The binder covers a surface made mostly of loops, with a little helix and strand, where hydrophobic and charged side chains lie close together. This surface belongs to a proteinase inhibitor-like protein from the palm family, Arecaceae, and the binder is a 123-residue nanobody.

Target sequence: MGGYCRRSPDPSGLACPGKMAWLELMGKTANEAVRMIEDDNRYIDNVVVVHERPPGVPSDEVQCCNRVFLIVNDQNIVVEFPYVG

Starting nanobody: QVQLVESGGGLVQAGGSLRLSCAASGRTSNIYQMAWFRQAPGKEREFVAAVDRAGSTDYADSVKGRFTISRDNAKNTVFLQMNSLKPEDTAVYYCAADSFEPRGGRLRAPLYWGQGTQVTVSS

Numbering runs sequentially along each chain and follows no antibody scheme. Every structure and every effect on binding described here is computed, not measured. Each step makes changes to the incumbent, the best design so far, and is judged against it.

## Step 1: Positions 29 and 33

How do S29F and Q33T alter the interaction with the target?

It is predicted to be greatly diminished, so the starting design stays. In CDR1, S29 has no steady contact, while Q33 rests on the target's A21 and L23 and hydrogen-bonds to the L23 backbone. Shortening it may cost that bond, but the variant cannot be placed reliably, so the cause is uncertain.

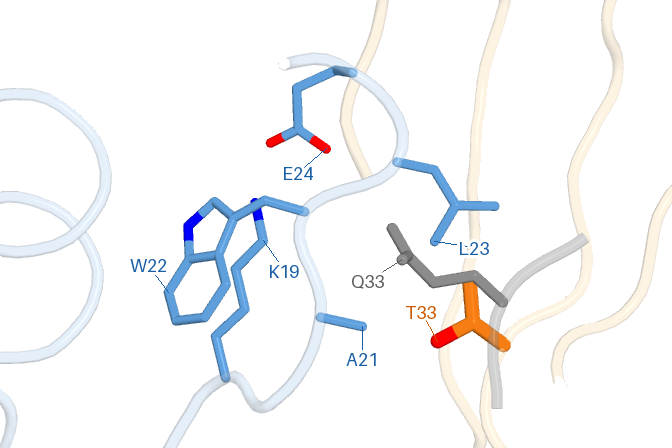
Q33T near target A21, L23 and E24, with the old side chain gray, the new one orange and target residues blue. Throughout, dashed lines are the polar contacts of just the one model drawn; a bond that most other predictions lack is treated as absent in the text.

## Step 2: Positions 107 and 109

Would L107F and A109Y tighten or loosen the grip on the target?

Loosen it, by prediction, and both are dropped. In CDR3, L107 lies against the target's Q63, and A109 against its F81 and Y83. Two new aromatic rings may crowd these sites, though no dependable pose emerges to show it.

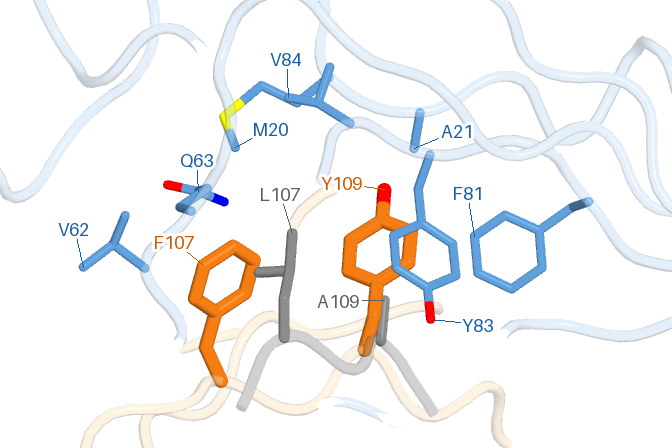
L107F and A109Y, laid onto the earlier pose, near target Q63, F81 and Y83.

## Step 3: Positions 98 and 109

If built, would a D98V, A109G variant beat the incumbent?

Most likely, yes: the predicted gain is large, and it becomes the incumbent. In CDR3, D98 holds a charge against the target's F81, whereas valine offers a hydrophobic surface to both F81 and L23. G109 only grazes the target's F81 and Y83, but the binder's R106 now hydrogen-bonds to the backbone of target G85. Removing the methyl group may let the loop settle, although either change could be responsible.

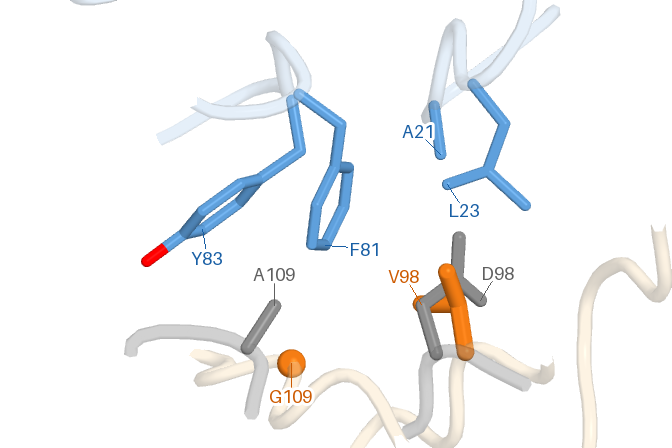
D98V and A109G beside target L23, F81 and Y83.

## Step 4: Positions 58, 98 and 106

Are D58H, V98K and R106T expected to increase affinity?

No; a large decrease is expected, and none is kept. D58, in CDR2, lies against the target's E24. V98K brings a charge to the target's hydrophobic L23 and F81, and R106T removes the long side chain that reaches its E61, V62 and G85. Both are plausible costs, but the variant's pose is too uncertain to tell.

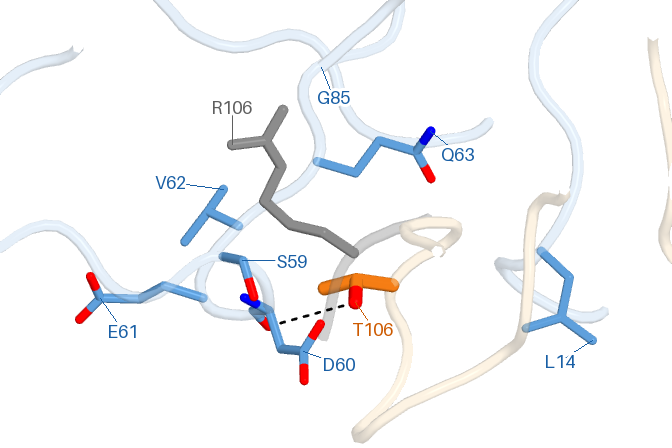
R106T near target E61, V62 and G85.

## Step 5: Positions 33 and 104

Is the Q33R, G104R variant a stronger or weaker binder than the incumbent?

Much weaker, as modelled, so it is discarded. The incumbent's Q33 hydrogen-bonds to the target's E24 and L23 backbone. Arginine loses both bonds and sits near the target's positive K19, which may repel it. In CDR3, G104 skims the target's E61, and R104 finds no steady partner. The binder's F100 also leaves target A21 and Y83.

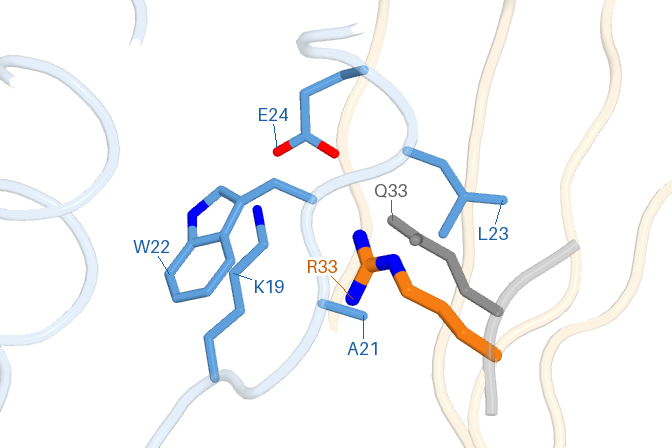
Q33R near target K19, L23 and E24.

## Step 6: Positions 32 and 105

How do Y32H and G105I rate as changes to binding?

Harmful, the prediction says, and neither is kept. In CDR1, Y32 covers the target's M20 and A21 and hydrogen-bonds to the M20 backbone; the shorter histidine only rests on M20. In CDR3, G105 brushes the target's L14 and E61 to Q63, while isoleucine just reaches its P58. The pose shifts, and the binder's R106 loses its bond to target G85.

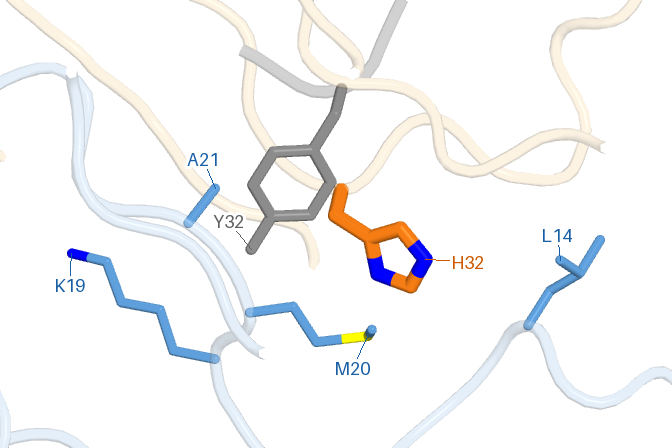
Y32H beside target M20 and A21.

## Step 7: Positions 33 and 58

What do Q33T and D58Y do to the interaction?

They are predicted to enhance it, and both carry forward. T33 gives up glutamine's hydrogen bonds but still touches the target's L23. Y58 replaces an acid beside the target's acidic E24 with a ring that lies on both E24 and K19, plausibly relieving repulsion. Q33T also appears in step 1, so its effect cannot be read apart from the surrounding changes.

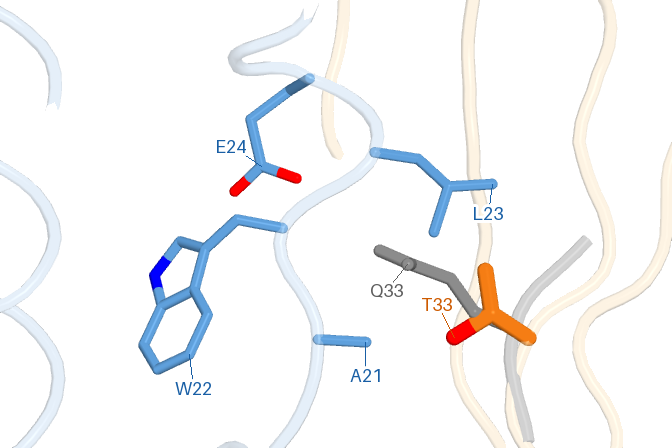
Q33T beside target L23 and E24.

## Step 8: Positions 30, 58 and 110

Would N30G, Y58T and P110S tighten or loosen the grip?

Tighten it, as computed, giving a new incumbent. T58 keeps tyrosine's contact with the target's E24 but not with K19. CDR1 position 30 has no steady contact either way, and S110 in CDR3 just grazes the target's F81. Next door, the G109 backbone gains a hydrogen bond to target Y83, and the binder's L111 meets target L23 and M26. Losing the rigid proline may permit this, though no change is tested alone.

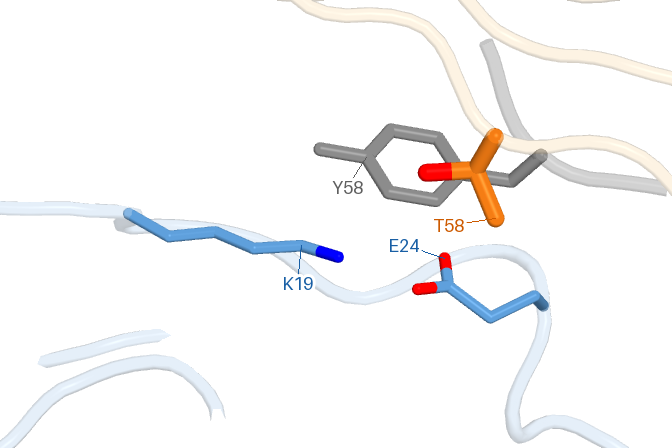
Y58T beside target K19 and E24.

## Step 9: Positions 107 and 109

Would an L107V, G109S variant outdo the incumbent at binding?

Probably not; it is predicted to fall short and is set aside. L107 touches the target's L14 and Q63 and bonds to Q63 through its backbone, whereas the shorter valine merely touches Q63. S109 contacts and hydrogen-bonds to the target's Y83, but the binder's L111 loses target L23 and M26, suggesting a less snug loop.

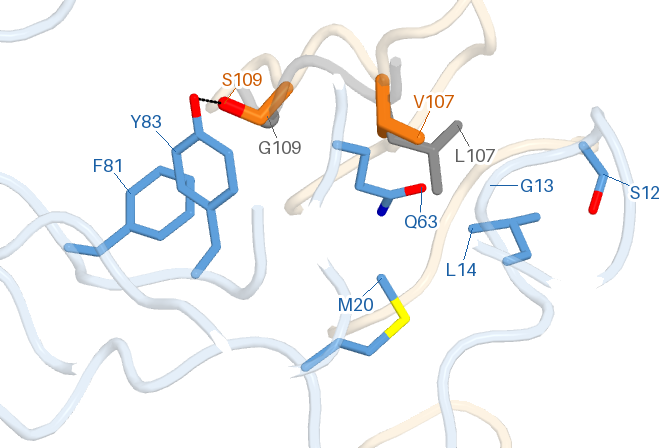
L107V and G109S near target L14, Q63 and Y83.

## Step 10: Positions 33 and 58

Are T33Y and T58K expected to raise affinity?

No; a decrease is expected, and both threonines stay. Y33 keeps the target's L23, adds A21 and hydrogen-bonds to E24. K58 rests on the target's E24 as threonine does, without forming a salt bridge. The binder's framework F47 loses target L23, so the added bulk may displace an existing contact.

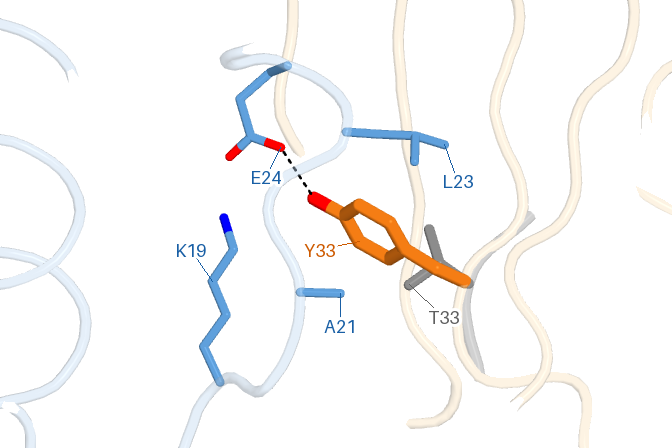
T33Y beside target A21, L23 and E24.

## Step 11: Positions 56 and 110

Does the S56D, S110Y variant bind more strongly or more weakly than the incumbent?

Neither; it is predicted to be about on par, and the incumbent stays. CDR2 position 56 has no steady contact as serine or aspartate. Tyrosine at 110, like serine, only skims the target's F81, so its ring seems to add little.

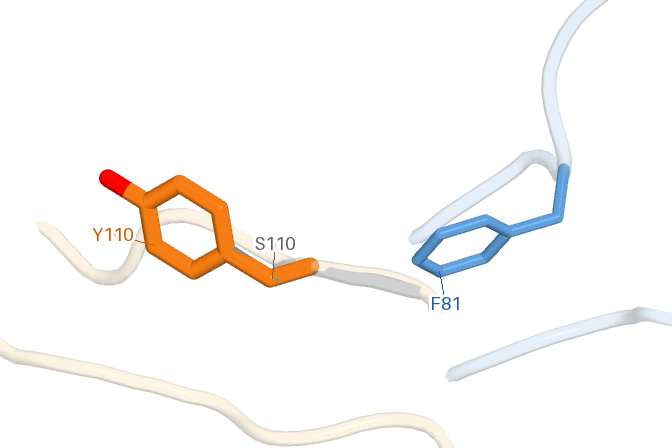
S110Y near target F81.

## Step 12: Positions 106 and 109

How should R106N and G109A be rated?

Very harmful to predicted binding, so neither carries forward. R106 by now forms a salt bridge with the target's D60 and lies against its Q63 and G85. The short, neutral asparagine touches target G56 instead. A109 meets the target's F81 and Y83 but lacks glycine's backbone bond to Y83, and the binder's L107 loses its bond to target Q63. CDR3 thus appears to lose several anchors at once.

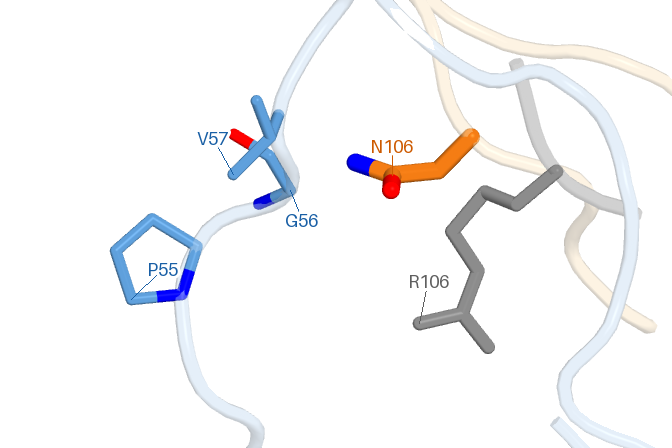
R106N, with the old binder laid onto the new pose, near target P55, G56 and V57.

## Step 13: Positions 33 and 98

How do T33L and V98D affect the interaction?

They leave it about the same in the prediction, and are not adopted. L33 adds the target's A21 to threonine's contact with L23, while D98 keeps the target's F81 but loses L23. A gain may offset a loss, or valine may matter less than step 3 suggests.

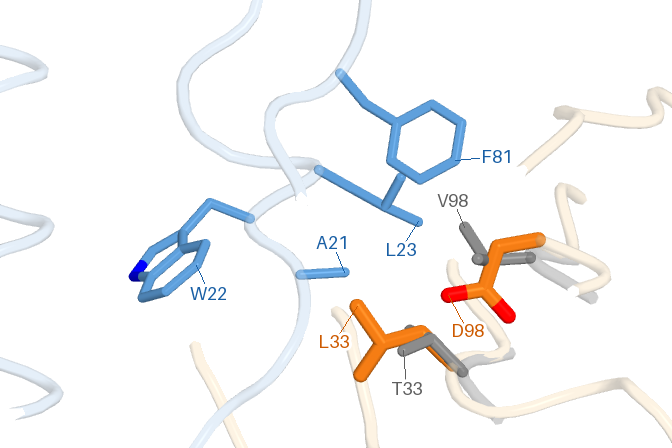
T33L and V98D near target A21, L23 and F81.

## Step 14: Positions 35 and 110

Would A35I and S110L make the grip tighter or looser?

Looser, as modelled, and both are dropped. In CDR1, A35 hardly reaches the target's L23, while isoleucine presses on it. However, the binder's T33 and F47 lose that leucine, and its F37 loses target M26, as if I35 props the surfaces apart. L110, like serine, only brushes the target's F81.

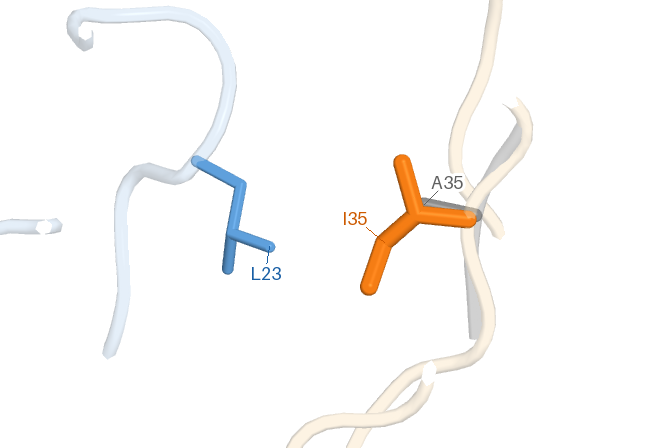
A35I beside target L23.

## Step 15: Positions 98 and 100

If made, would a V98I, F100Y variant surpass the incumbent?

Probably not; it is predicted to fall far short, and the incumbent holds. I98 touches the target's L23 and F81, as valine does. In CDR3, F100 lies on the target's M20, A21 and Y83; tyrosine gains a hydrogen bond to the M20 backbone but loses A21. The binder's T33 also leaves target L23. Crowding is possible, but these modest differences hardly explain so large a drop.

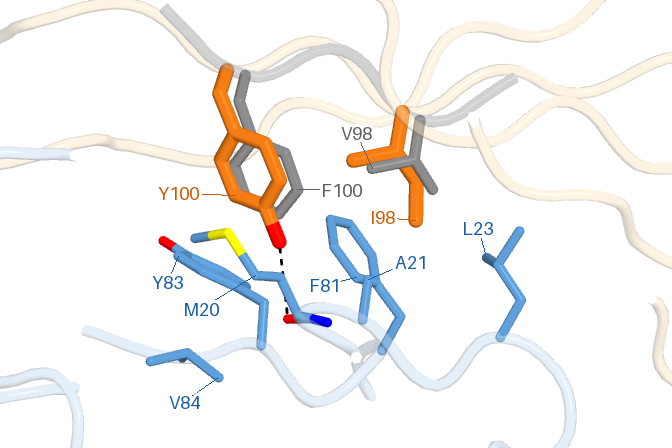
F100Y and V98I near target M20, A21, L23, F81 and Y83.

## Step 16: Positions 100 and 105

Should F100T and G105L be expected to increase affinity?

No; a decrease is expected, and neither is retained. The small T100 loses all of phenylalanine's contacts with the target's M20, A21 and Y83. L105 gains a backbone-to-backbone hydrogen bond with the target's Q63, which glycine only brushes, but this apparently cannot make up for the missing ring.

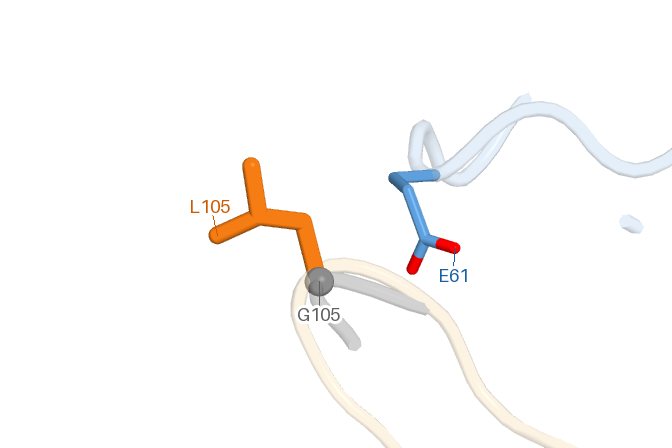
G105L near target E61.

## Step 17: Positions 33, 98 and 106

Is the T33P, V98Y, R106K variant stronger or weaker than the incumbent?

Far weaker, by prediction, so it is discarded. K106 preserves arginine's salt bridge with the target's D60, which points suspicion elsewhere. P33 adds target A21 to L23, and Y98 trades target F81 for A21 and Y83. The binder's Y32 loses target A21 and its bond to M20, and F37 loses target M26. Proline's rigidity or tyrosine's bulk may be unseating CDR1.

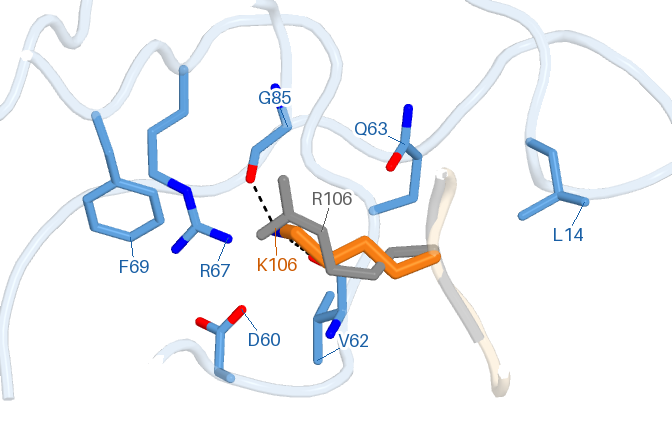
R106K near target D60, Q63, R67 and G85.

## Step 18: Positions 31 and 99

How do I31L and S99R rate for binding?

Neutral, according to the prediction, and the incumbent remains. Neither position 31 in CDR1 nor 99 in CDR3 touches the target steadily before or after, which probably explains why even a new charge matters little.

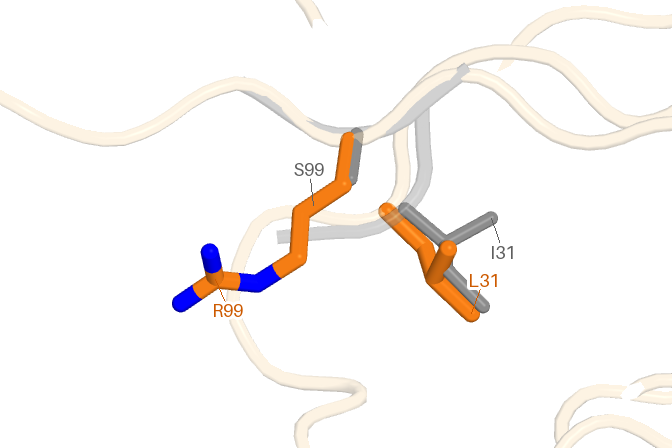
I31L and S99R, with no target residue close enough to be drawn.

## What the target asks of a binder

The best design comes from step 8 and carries N30G, Q33T, D58T, D98V, A109G and P110S. It is predicted to bind far better than the start, with a confidently modelled interface.

Final nanobody: QVQLVESGGGLVQAGGSLRLSCAASGRTSGIYTMAWFRQAPGKEREFVAAVDRAGSTTYADSVKGRFTISRDNAKNTVFLQMNSLKPEDTAVYYCAAVSFEPRGGRLRGSLYWGQGTQVTVSS

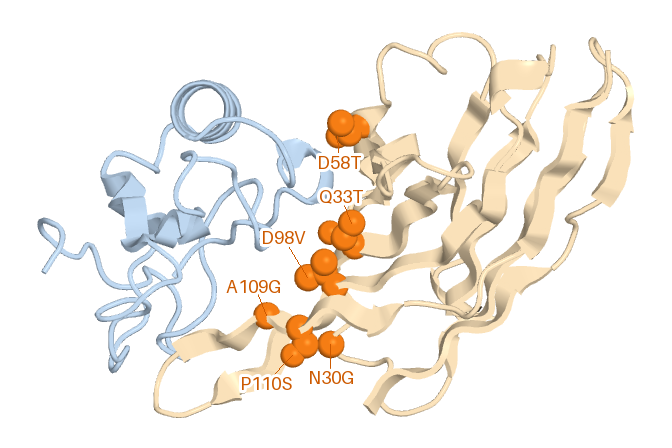
The final complex, with the target pale blue, the binder pale orange and side chains that differ from the start as orange spheres.

The predictions favor closely fitted, mostly hydrophobic cover for the target's L23, M26 and F81, supplied by the binder's T33, F37, F47, V98 and L111. They favor the binder's aromatic Y32 and F100 over target M20 and A21, with F100 also reaching Y83. Beside the target's E24, a small, neutral threonine at binder position 58 fares best.

Further along CDR3, they favor a long, positive side chain at 106 for the target's D60, leucine at 107 against its L14 and Q63, and glycine at 109, whose backbone bonds to its Y83. Binder positions 31, 56, 99 and 110 appear more tolerant.

The predictions disfavor extra bulk at binder positions 35, 105 and 109, positive charge at 33 or 98, and shorter side chains at 32, 100, 106 or 107. Because changes always come in groups, each preference is an inference. The recurring pattern to avoid is a new contact that comes at the expense of its neighbors' existing ones.